Mutating an antibody Fv against a Burkholderiales DUF4160 protein

The target is a DUF4160 domain-containing protein from Burkholderiales, or possibly one domain of it: MASLRHQHLRLVVYPNDHPPPHTHVIGPGWEIRVELSHPPALLTIGGPAKASDVTTALLAVAAHLAPLRALWRQLHD

The starting Fv, numbered sequentially along each chain, is: VH: QVQLVQSGAEVKKPGASVKVSCKAFGYTFTDDFIHWVRQAPGQGLEWVGWINPNNGETNYAQKFQGRVTMTRDTSISTAYMELSRLRSDDTAVYYCAREGDRGVGFDIWGQGTMVTVSS VL: DIQMTQSPSSVSASVGDRVTIACRASESVDGYLNWYQQRPGKAPQLLIYAASKLHSGVPSRFSGSGSGTDFTLTINSLQPEDFATYYCQQSGSDSITFGGGTKLEIK

Modelled complex:
Amino acid sequence: MASLRHQHLRLVVYPNDHPPPHTHVIGPGWEIRVELSHPPALLTIGGPAKASDVTTALLAVAAHLAPLRALWRQLHD
Amino acid sequence: QVQLVQSGAEVKKPGASVKVSCKAFGYTFTDDFIHWVRQAPGQGLEWVGWINPNNGETNYAQKFQGRVTMTRDTSISTAYMELSRLRSDDTAVYYCAREGDRGVGFDIWGQGTMVTVSS
Amino acid sequence: DIQMTQSPSSVSASVGDRVTIACRASESVDGYLNWYQQRPGKAPQLLIYAASKLHSGVPSRFSGSGSGTDFTLTINSLQPEDFATYYCQQSGSDSITFGGGTKLEIK
């Protein structure tokens, strides 16, 4: 796997995930999957994330979209 | 198993630099962030900064900005912290710690490296 | 930086007692709050993460609670191995900070 940090958030790309290209935003007890589209799009919410956590996650992914897409390509060809 | 093993104790004079190493075992070194935390004798824990071993990106506590450099060598699964222009109040045990994925805090700590700064 | 204030700074207690340690953040850290135990001469060890979740292998007599700014660590029925120093730590900002520590001593 590979990860980036946006402020306090970890953004993780896993080698065994299925398309579409996406990242996992990790929080305390929750995990938000975000599609690496233009703009980023919510896929799933795991655990007790608040609406504000979803907004923050989407903004964090948008801020790192190019390097996250590069990580996806490196891990998936 | 999973562990972080640090370099040995150092004695330095004021104005010198010290470089502490932290070698990772039992997990993929580039997966997880490495933090450095220090503890002066009889005192609490103080965060120094982190490095992302995947890409070498760093973030330092304001107090250490300009004096600390964190690096890594992925070929030997080793992180480094170098602190320059040492002074007596830099005397501390320096720990490296892994930030586990999924927000689990610092789940693996090195044994600590005592750095003593004295005339 | 977010300041973390622990109280009390030290506490004396007996085996079997219940102890509560408080940690207050100067601004909200949501649930990004961890607790560590440090025995004399040893590295810290993770006890609690995400405010309330027990790390693997931590006895159930330990519990954490709180969110936002006010957090507590509770130890039910103290054991001899629980006499140590406890630290809270926030990761709710881009800069990590620890509380000042609470030394738990045998009475």
């Amino acid at each position: 796997m590979a990860s980036l940090r946006h402020q306090h958030l970890r953004l993780v790309v896993y080698p065994n995930d299925h398309p579409p290209p996406h990242t996992h935003v990790i929080g305390p007890g929750w995990e938000i999957r975000v599609e690496l589209s233009h703009p980023p799009a919510l896929l799933t919410i795991g655990g007790p994330a608040k609406a504000s956590d979803v907004t923050t996650a989407l903004l964090a992914v948008a801020a790192h979209l190019a390097p996250l897409r590069a990580l996806w390509r490196q891990l998936h060809d | 198993q999973v562990q972080l093993v640090q370099s040995g104790a150092e004695v330095k004079k004021p104005g010198a630099s010290v470089k502490v190493s932290c070698k990772a075992f039992g997990y993929t070194f580039t997966d997880d962030f490495i933090h450095w935390v220090r503890q002066a004798p009889g005192q609490g824990l103080e965060w120094v900064g982190w490095i992302n071993p995947n890409n070498g990106e760093t973030n330092y506590a304001q107090k250490f900005q300009g004096r600390v450099t964190m690096t890594r060598d992925t070929s030997i699964s080793t992180a480094y912290m170098e602190l320059s222009r040492l002074r007596s109040d830099d005397t501390a045990v320096y720990y490296c710690a892994r930030e586990g994925d999924r927000g689990v805090g610092f789940d693996i700590w090195g044994q600590g490296t005592m750095v003593t700064v004295s005339s | 930086d977010i300041q973390m204030t622990q109280s009390p700074s030290s506490v004396s207690a007996s085996v079997g007692d219940r102890v509560t340690i408080a940690c207050r953040a100067s601004e909200s850290v949501d649930g990004y709050l961890n607790w560590y135990q440090q025995r004399p001469g040893k590295a810290p060890q993770l006890l609690i993460y995400a405010a309330s979740k027990l790390h693997s292998g931590v006895p159930s007599r330990f519990s954490g609670s709180g969110s936002g700014t006010d957090f507590t660590l509770t130890i039910n029925s103290l054991q001899p191995e629980d006499f140590a120093t406890y630290y809270c730590q926030q990761s709710g900002s881009d800069s990590i900070t620890f509380g000042g520590g609470t030394k738990l001593e045998i009475k």

Every effect here comes from comparing predicted interfaces, so structures and outcomes alike are computed rather than measured.

1. The first mutation is G to H at light position 92, in CDR-L3, and it comes out far behind the starting design in the prediction. The glycine only grazes target H8, and the histidine variant cannot be placed reliably on the target. There may be little room for a ring here.

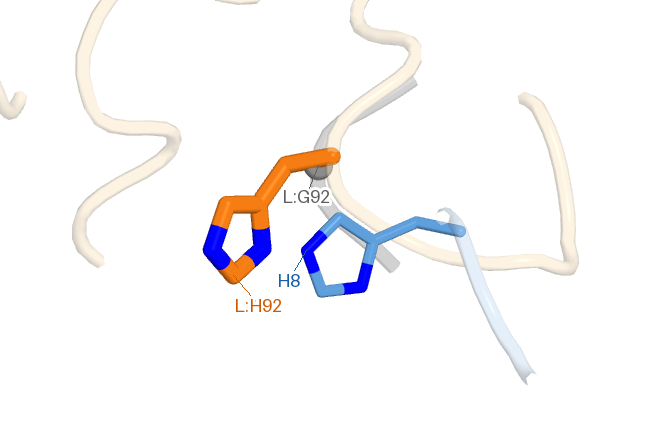
Light G to H at position 92 near target H8, overlaid on the earlier pose, with the old residue gray, the new one orange and the target blue. These views use one predicted model apiece and draw its polar contacts as dashes; the text follows the consensus of the predictions, so the two can differ.

2. This step combines K to R at light position 53 (CDR-L2) with S to T at light position 91 (CDR-L3). Predicted binding is stronger, and both join the baseline. The lysine hardly reaches target G29, whereas arginine lies against it and hydrogen bonds to its backbone. Light 91 stays in marginal contact with target H8. Elsewhere, heavy D31 gains a hydrogen bond to the target M1 backbone, and heavy R102 loses one to target Y14. Arginine's reach and extra donors plausibly suit an exposed loop backbone, but neither mutation is tested alone.

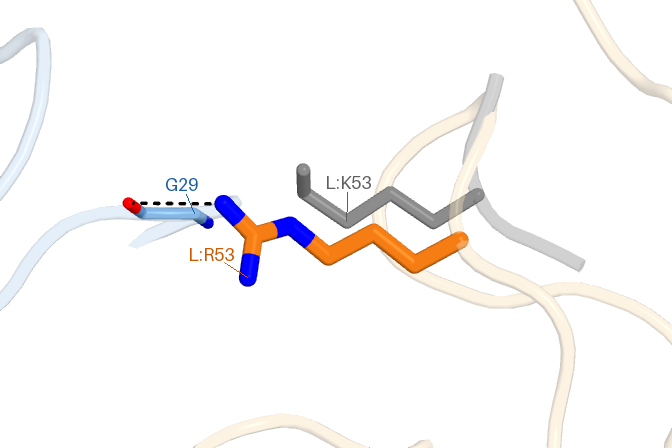
Light K to R at position 53, with target G29.

3. With D to S at light position 30, in CDR-L1, the predicted effect is strongly negative. The aspartate forms a salt bridge with target K50, although it also sits near the like-charged target D53. The serine variant has no dependable pose, suggesting that the attraction outweighs the repulsion.

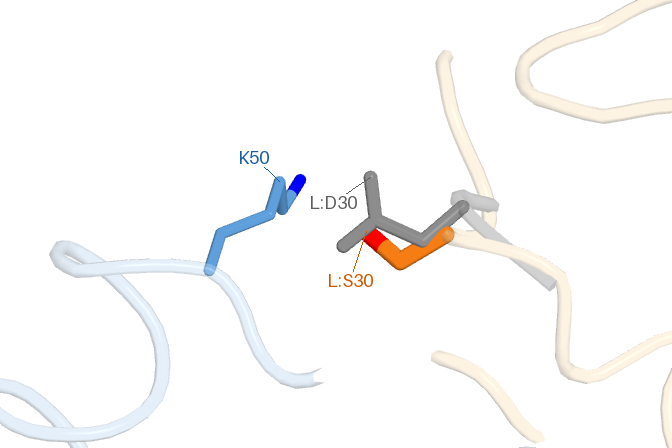
Light D to S at position 30, overlaid on the earlier pose beside target K50.

4. Next is T to A at light position 91, which makes predicted binding much weaker. Threonine only brushes target H8, and the variant's placement is uncertain, so contacts do not explain the drop. Serine and threonine share a hydroxyl that might support the loop's shape.

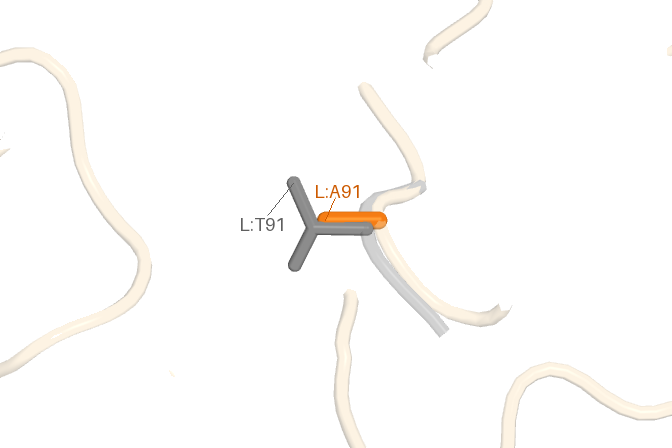
Light T to A at position 91, with no target residue near enough to draw.

5. In CDR-H2, N to F at heavy position 54 comes out ahead in the prediction and is carried forward. Asparagine skims target A2, L71 and Q74, while phenylalanine rests against A2 and L71. The ring probably covers this small hydrophobic patch better than a polar amide can. Heavy R102 also regains its hydrogen bond to target Y14.

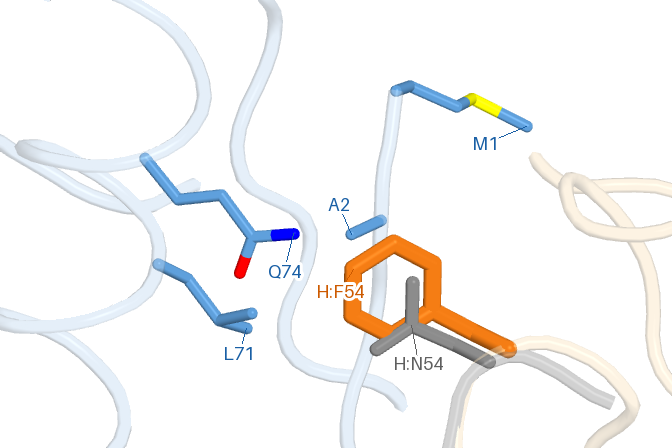
Heavy N to F at position 54, among target M1, A2, L71 and Q74.

6. F to Y at heavy position 54 is paired with Y to R at light position 32 (CDR-L1). Predicted binding is far weaker, and the baseline stands. Beforehand, heavy F54 covers target A2 and L71, and light Y32 lies against target H8, G27 and P28. Afterwards, no trustworthy pose emerges. Either a hydroxyl on the hydrophobic patch or a charge replacing the light-chain ring could be responsible.

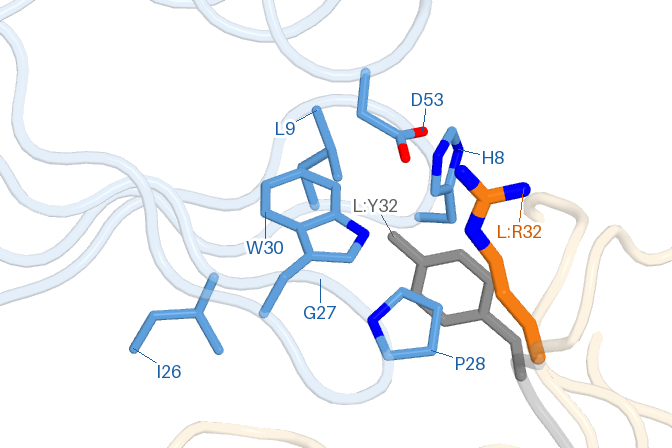
Light Y to R at position 32, with target residues including H8, G27 and P28.

7. The heavy chain takes D to Y at position 31 (CDR-H1) and D to M at position 101 (CDR-H3), and the pair falls far behind in the prediction. Heavy Y31 preserves the contacts with target M1 and R10. Heavy M101 keeps target M1 and adds V12, but gives up a hydrogen bond to Y14. Heavy F33 and E99 gain packing, while heavy R102 loses its bond to target Y14 and light D30 parts from target K50 and D53. Extra packing apparently cannot repay the lost polar contacts.

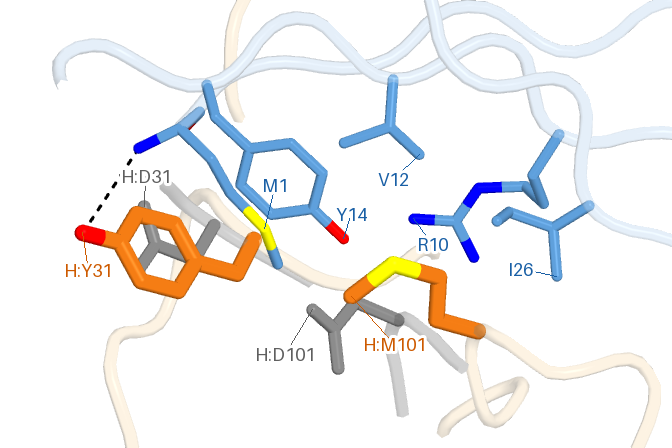
Heavy D to Y at position 31 and D to M at position 101, with target M1, R10, V12 and Y14.

8. For D to E at heavy position 101 plus R to T at heavy position 102, the predicted effect is negative. Glutamate still meets target M1, but neither new residue hydrogen bonds to target Y14. Threonine also lacks arginine's salt bridge to target E31 and merely grazes I26. That missing charge pair is a likely cause, though it is not isolated.

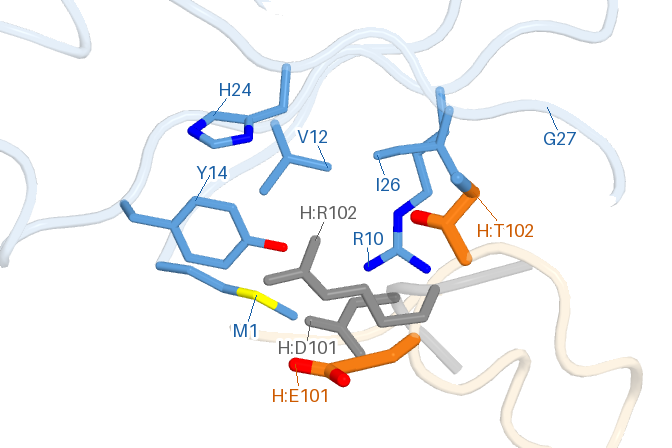
Heavy D to E at position 101 and R to T at position 102, with target residues including M1, Y14 and I26.

9. Two CDR-H1 mutations, D to V at heavy position 31 and F to W at heavy position 33, leave predicted binding much weaker. Valine stays against target M1 but loses the hydrogen bonds to M1 and R10. Tryptophan keeps the contact with target R5, adds L4 and hydrogen bonds to S3. Heavy R102 loses its bond to target Y14. The lost hydrogen bonds or the bulkier ring could account for the result.

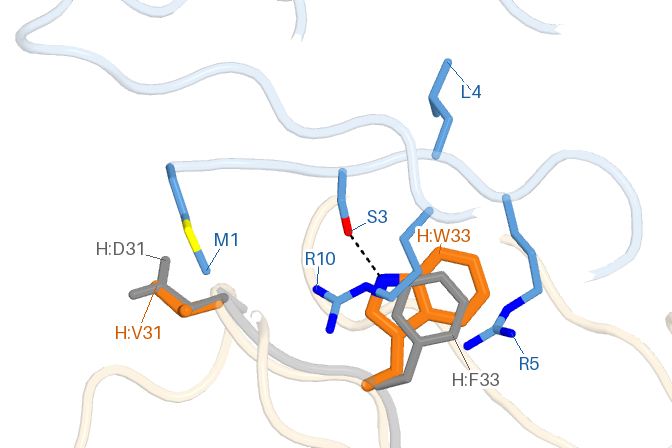
Heavy D to V at position 31 and F to W at position 33, with target M1, S3, L4, R5 and R10.

10. D to N at heavy position 32, in CDR-H1, has a positive predicted effect and enters the baseline. Aspartate forms a salt bridge with target R10, while asparagine only brushes target M1, so its own contacts do not explain the gain. In the new baseline, heavy D101 pairs with R10 instead. Removing one acid may let another engage that arginine.

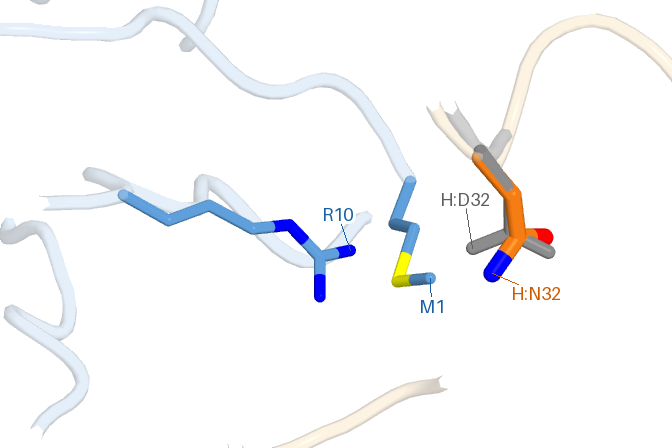
Heavy D to N at position 32, with target M1 and R10.

11. This step makes D to E at heavy position 31 and R to K at heavy position 102. The prediction is about level, so the baseline is unchanged. Glutamate retains the packing and hydrogen bond with target M1, and lysine retains the salt bridge to target E31. Keeping the charges seems to be enough for this pair.

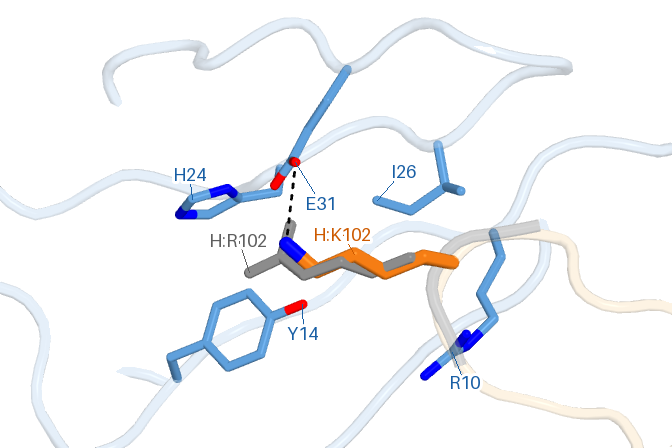
Heavy R to K at position 102, with target residues including Y14 and E31.

12. Y to W at light position 32 comes out behind in the prediction. Tryptophan keeps tyrosine's contacts with target H8, G27 and P28 and adds L9, while heavy E99 gains a salt bridge to target R10. These gains leave the result unexplained, although the larger ring may fit the target loops less comfortably.

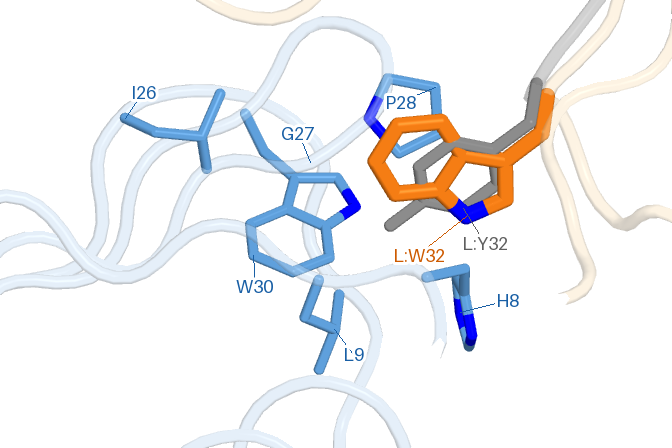
Light Y to W at position 32, with target residues including H8, L9, G27 and P28.

13. Combining T to L at heavy position 30 (CDR-H1) with G to D at heavy position 100 (CDR-H3) weakens predicted binding. Leucine loses threonine's faint contact with target M1, and aspartate keeps glycine's backbone hydrogen bond to target R10. The contacts change too little to give a reason. Perhaps CDR-H3 needs glycine's flexibility, or tolerates another acid poorly.

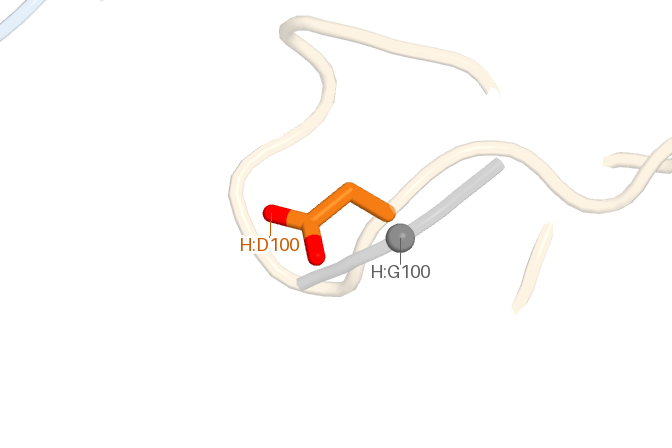
Heavy G to D at position 100, with no target residue near enough to draw.

14. N to D at heavy position 52 (CDR-H2) comes with D to A at heavy position 101, and the predicted effect is strongly negative. In the baseline, heavy N52 hydrogen bonds to the target S3 backbone and heavy D101 pairs with target R10. The variant has no reliable placement. Aspartate lacks the amide's donor and alanine cannot form a salt bridge, so either may contribute.

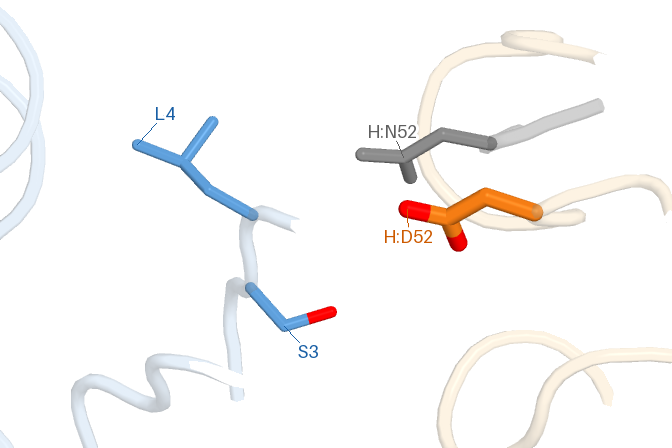
Heavy N to D at position 52, with target S3 and L4.

15. On its own, N to W at heavy position 52 lands far behind in the prediction. Asparagine's hydrogen bond to the target S3 backbone gives way to an uncertain binding mode. Taken with step 14, this suggests that the site prefers a small, neutral amide.

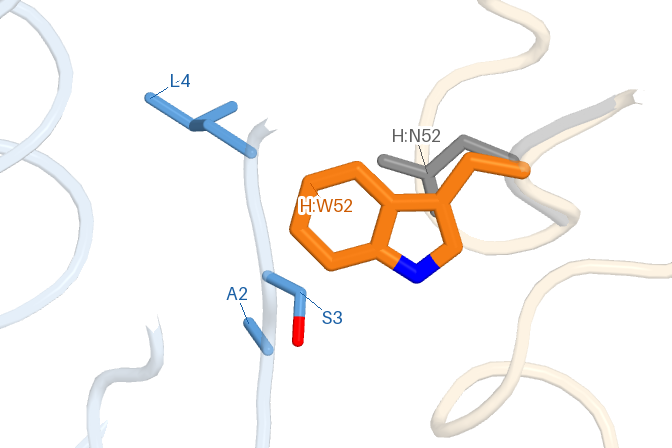
Heavy N to W at position 52, overlaid on the earlier pose with target A2, S3 and L4.

16. G to H at light position 92 is applied again, now to the current baseline, and predicted binding is weaker. This time there is a pose, in which glycine's glancing contact with target H8 becomes a hydrogen bond from the histidine's backbone. Heavy F33 and E99 also gain contacts with target R10. None of this explains the loss, but both attempts fit a loop that prefers glycine's size or flexibility.

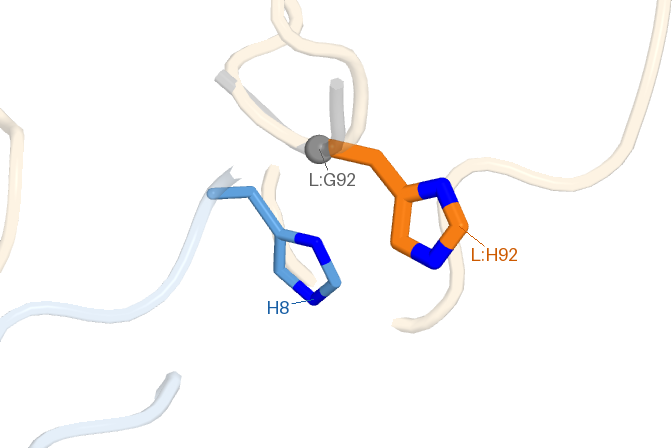
Light G to H at position 92, with target H8.

The best design is the baseline from step 10, which comes out far ahead of the start in the prediction. It carries light K to R at position 53, light S to T at position 91, heavy N to F at position 54 and heavy D to N at position 32.

Its sequence is: VH: QVQLVQSGAEVKKPGASVKVSCKAFGYTFTDNFIHWVRQAPGQGLEWVGWINPFNGETNYAQKFQGRVTMTRDTSISTAYMELSRLRSDDTAVYYCAREGDRGVGFDIWGQGTMVTVSS VL: DIQMTQSPSSVSASVGDRVTIACRASESVDGYLNWYQQRPGKAPQLLIYAASRLHSGVPSRFSGSGSGTDFTLTINSLQPEDFATYYCQQTGSDSITFGGGTKLEIK

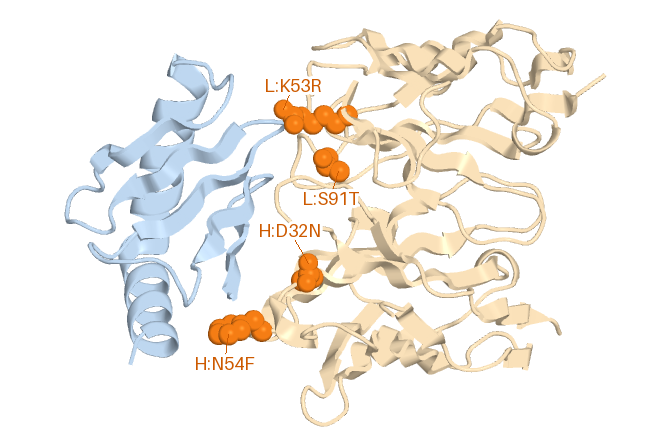
The whole final complex, with the target pale blue, the binder pale orange and the side chains that differ from the start as orange spheres.

Against this target, the predictions favor a heavy chain that holds the N-terminal stretch. Heavy D31 meets target M1, the aromatic heavy F33 and W50 lie against target R5, the amide of heavy N52 bonds to the target S3 backbone, and hydrophobic heavy F54 covers target A2 and L71. They also favor matched charges: acids at heavy 99, heavy 101 and light 30 for target R5, R10 and K50 respectively, and arginine or lysine at heavy 102 for target E31.

Along the target's G27 to G29 loop, the preferred arrangement has light Y32, A50 and R53. At the margins, the predictions favor neutral asparagine at heavy 32, threonine over alanine at light 91 and glycine over histidine at light 92. They argue against tryptophan at heavy 52 or light 32, removing the acid at light 30, and trading polar contacts for bulk. A design with more contacts is not necessarily one with stronger predicted binding.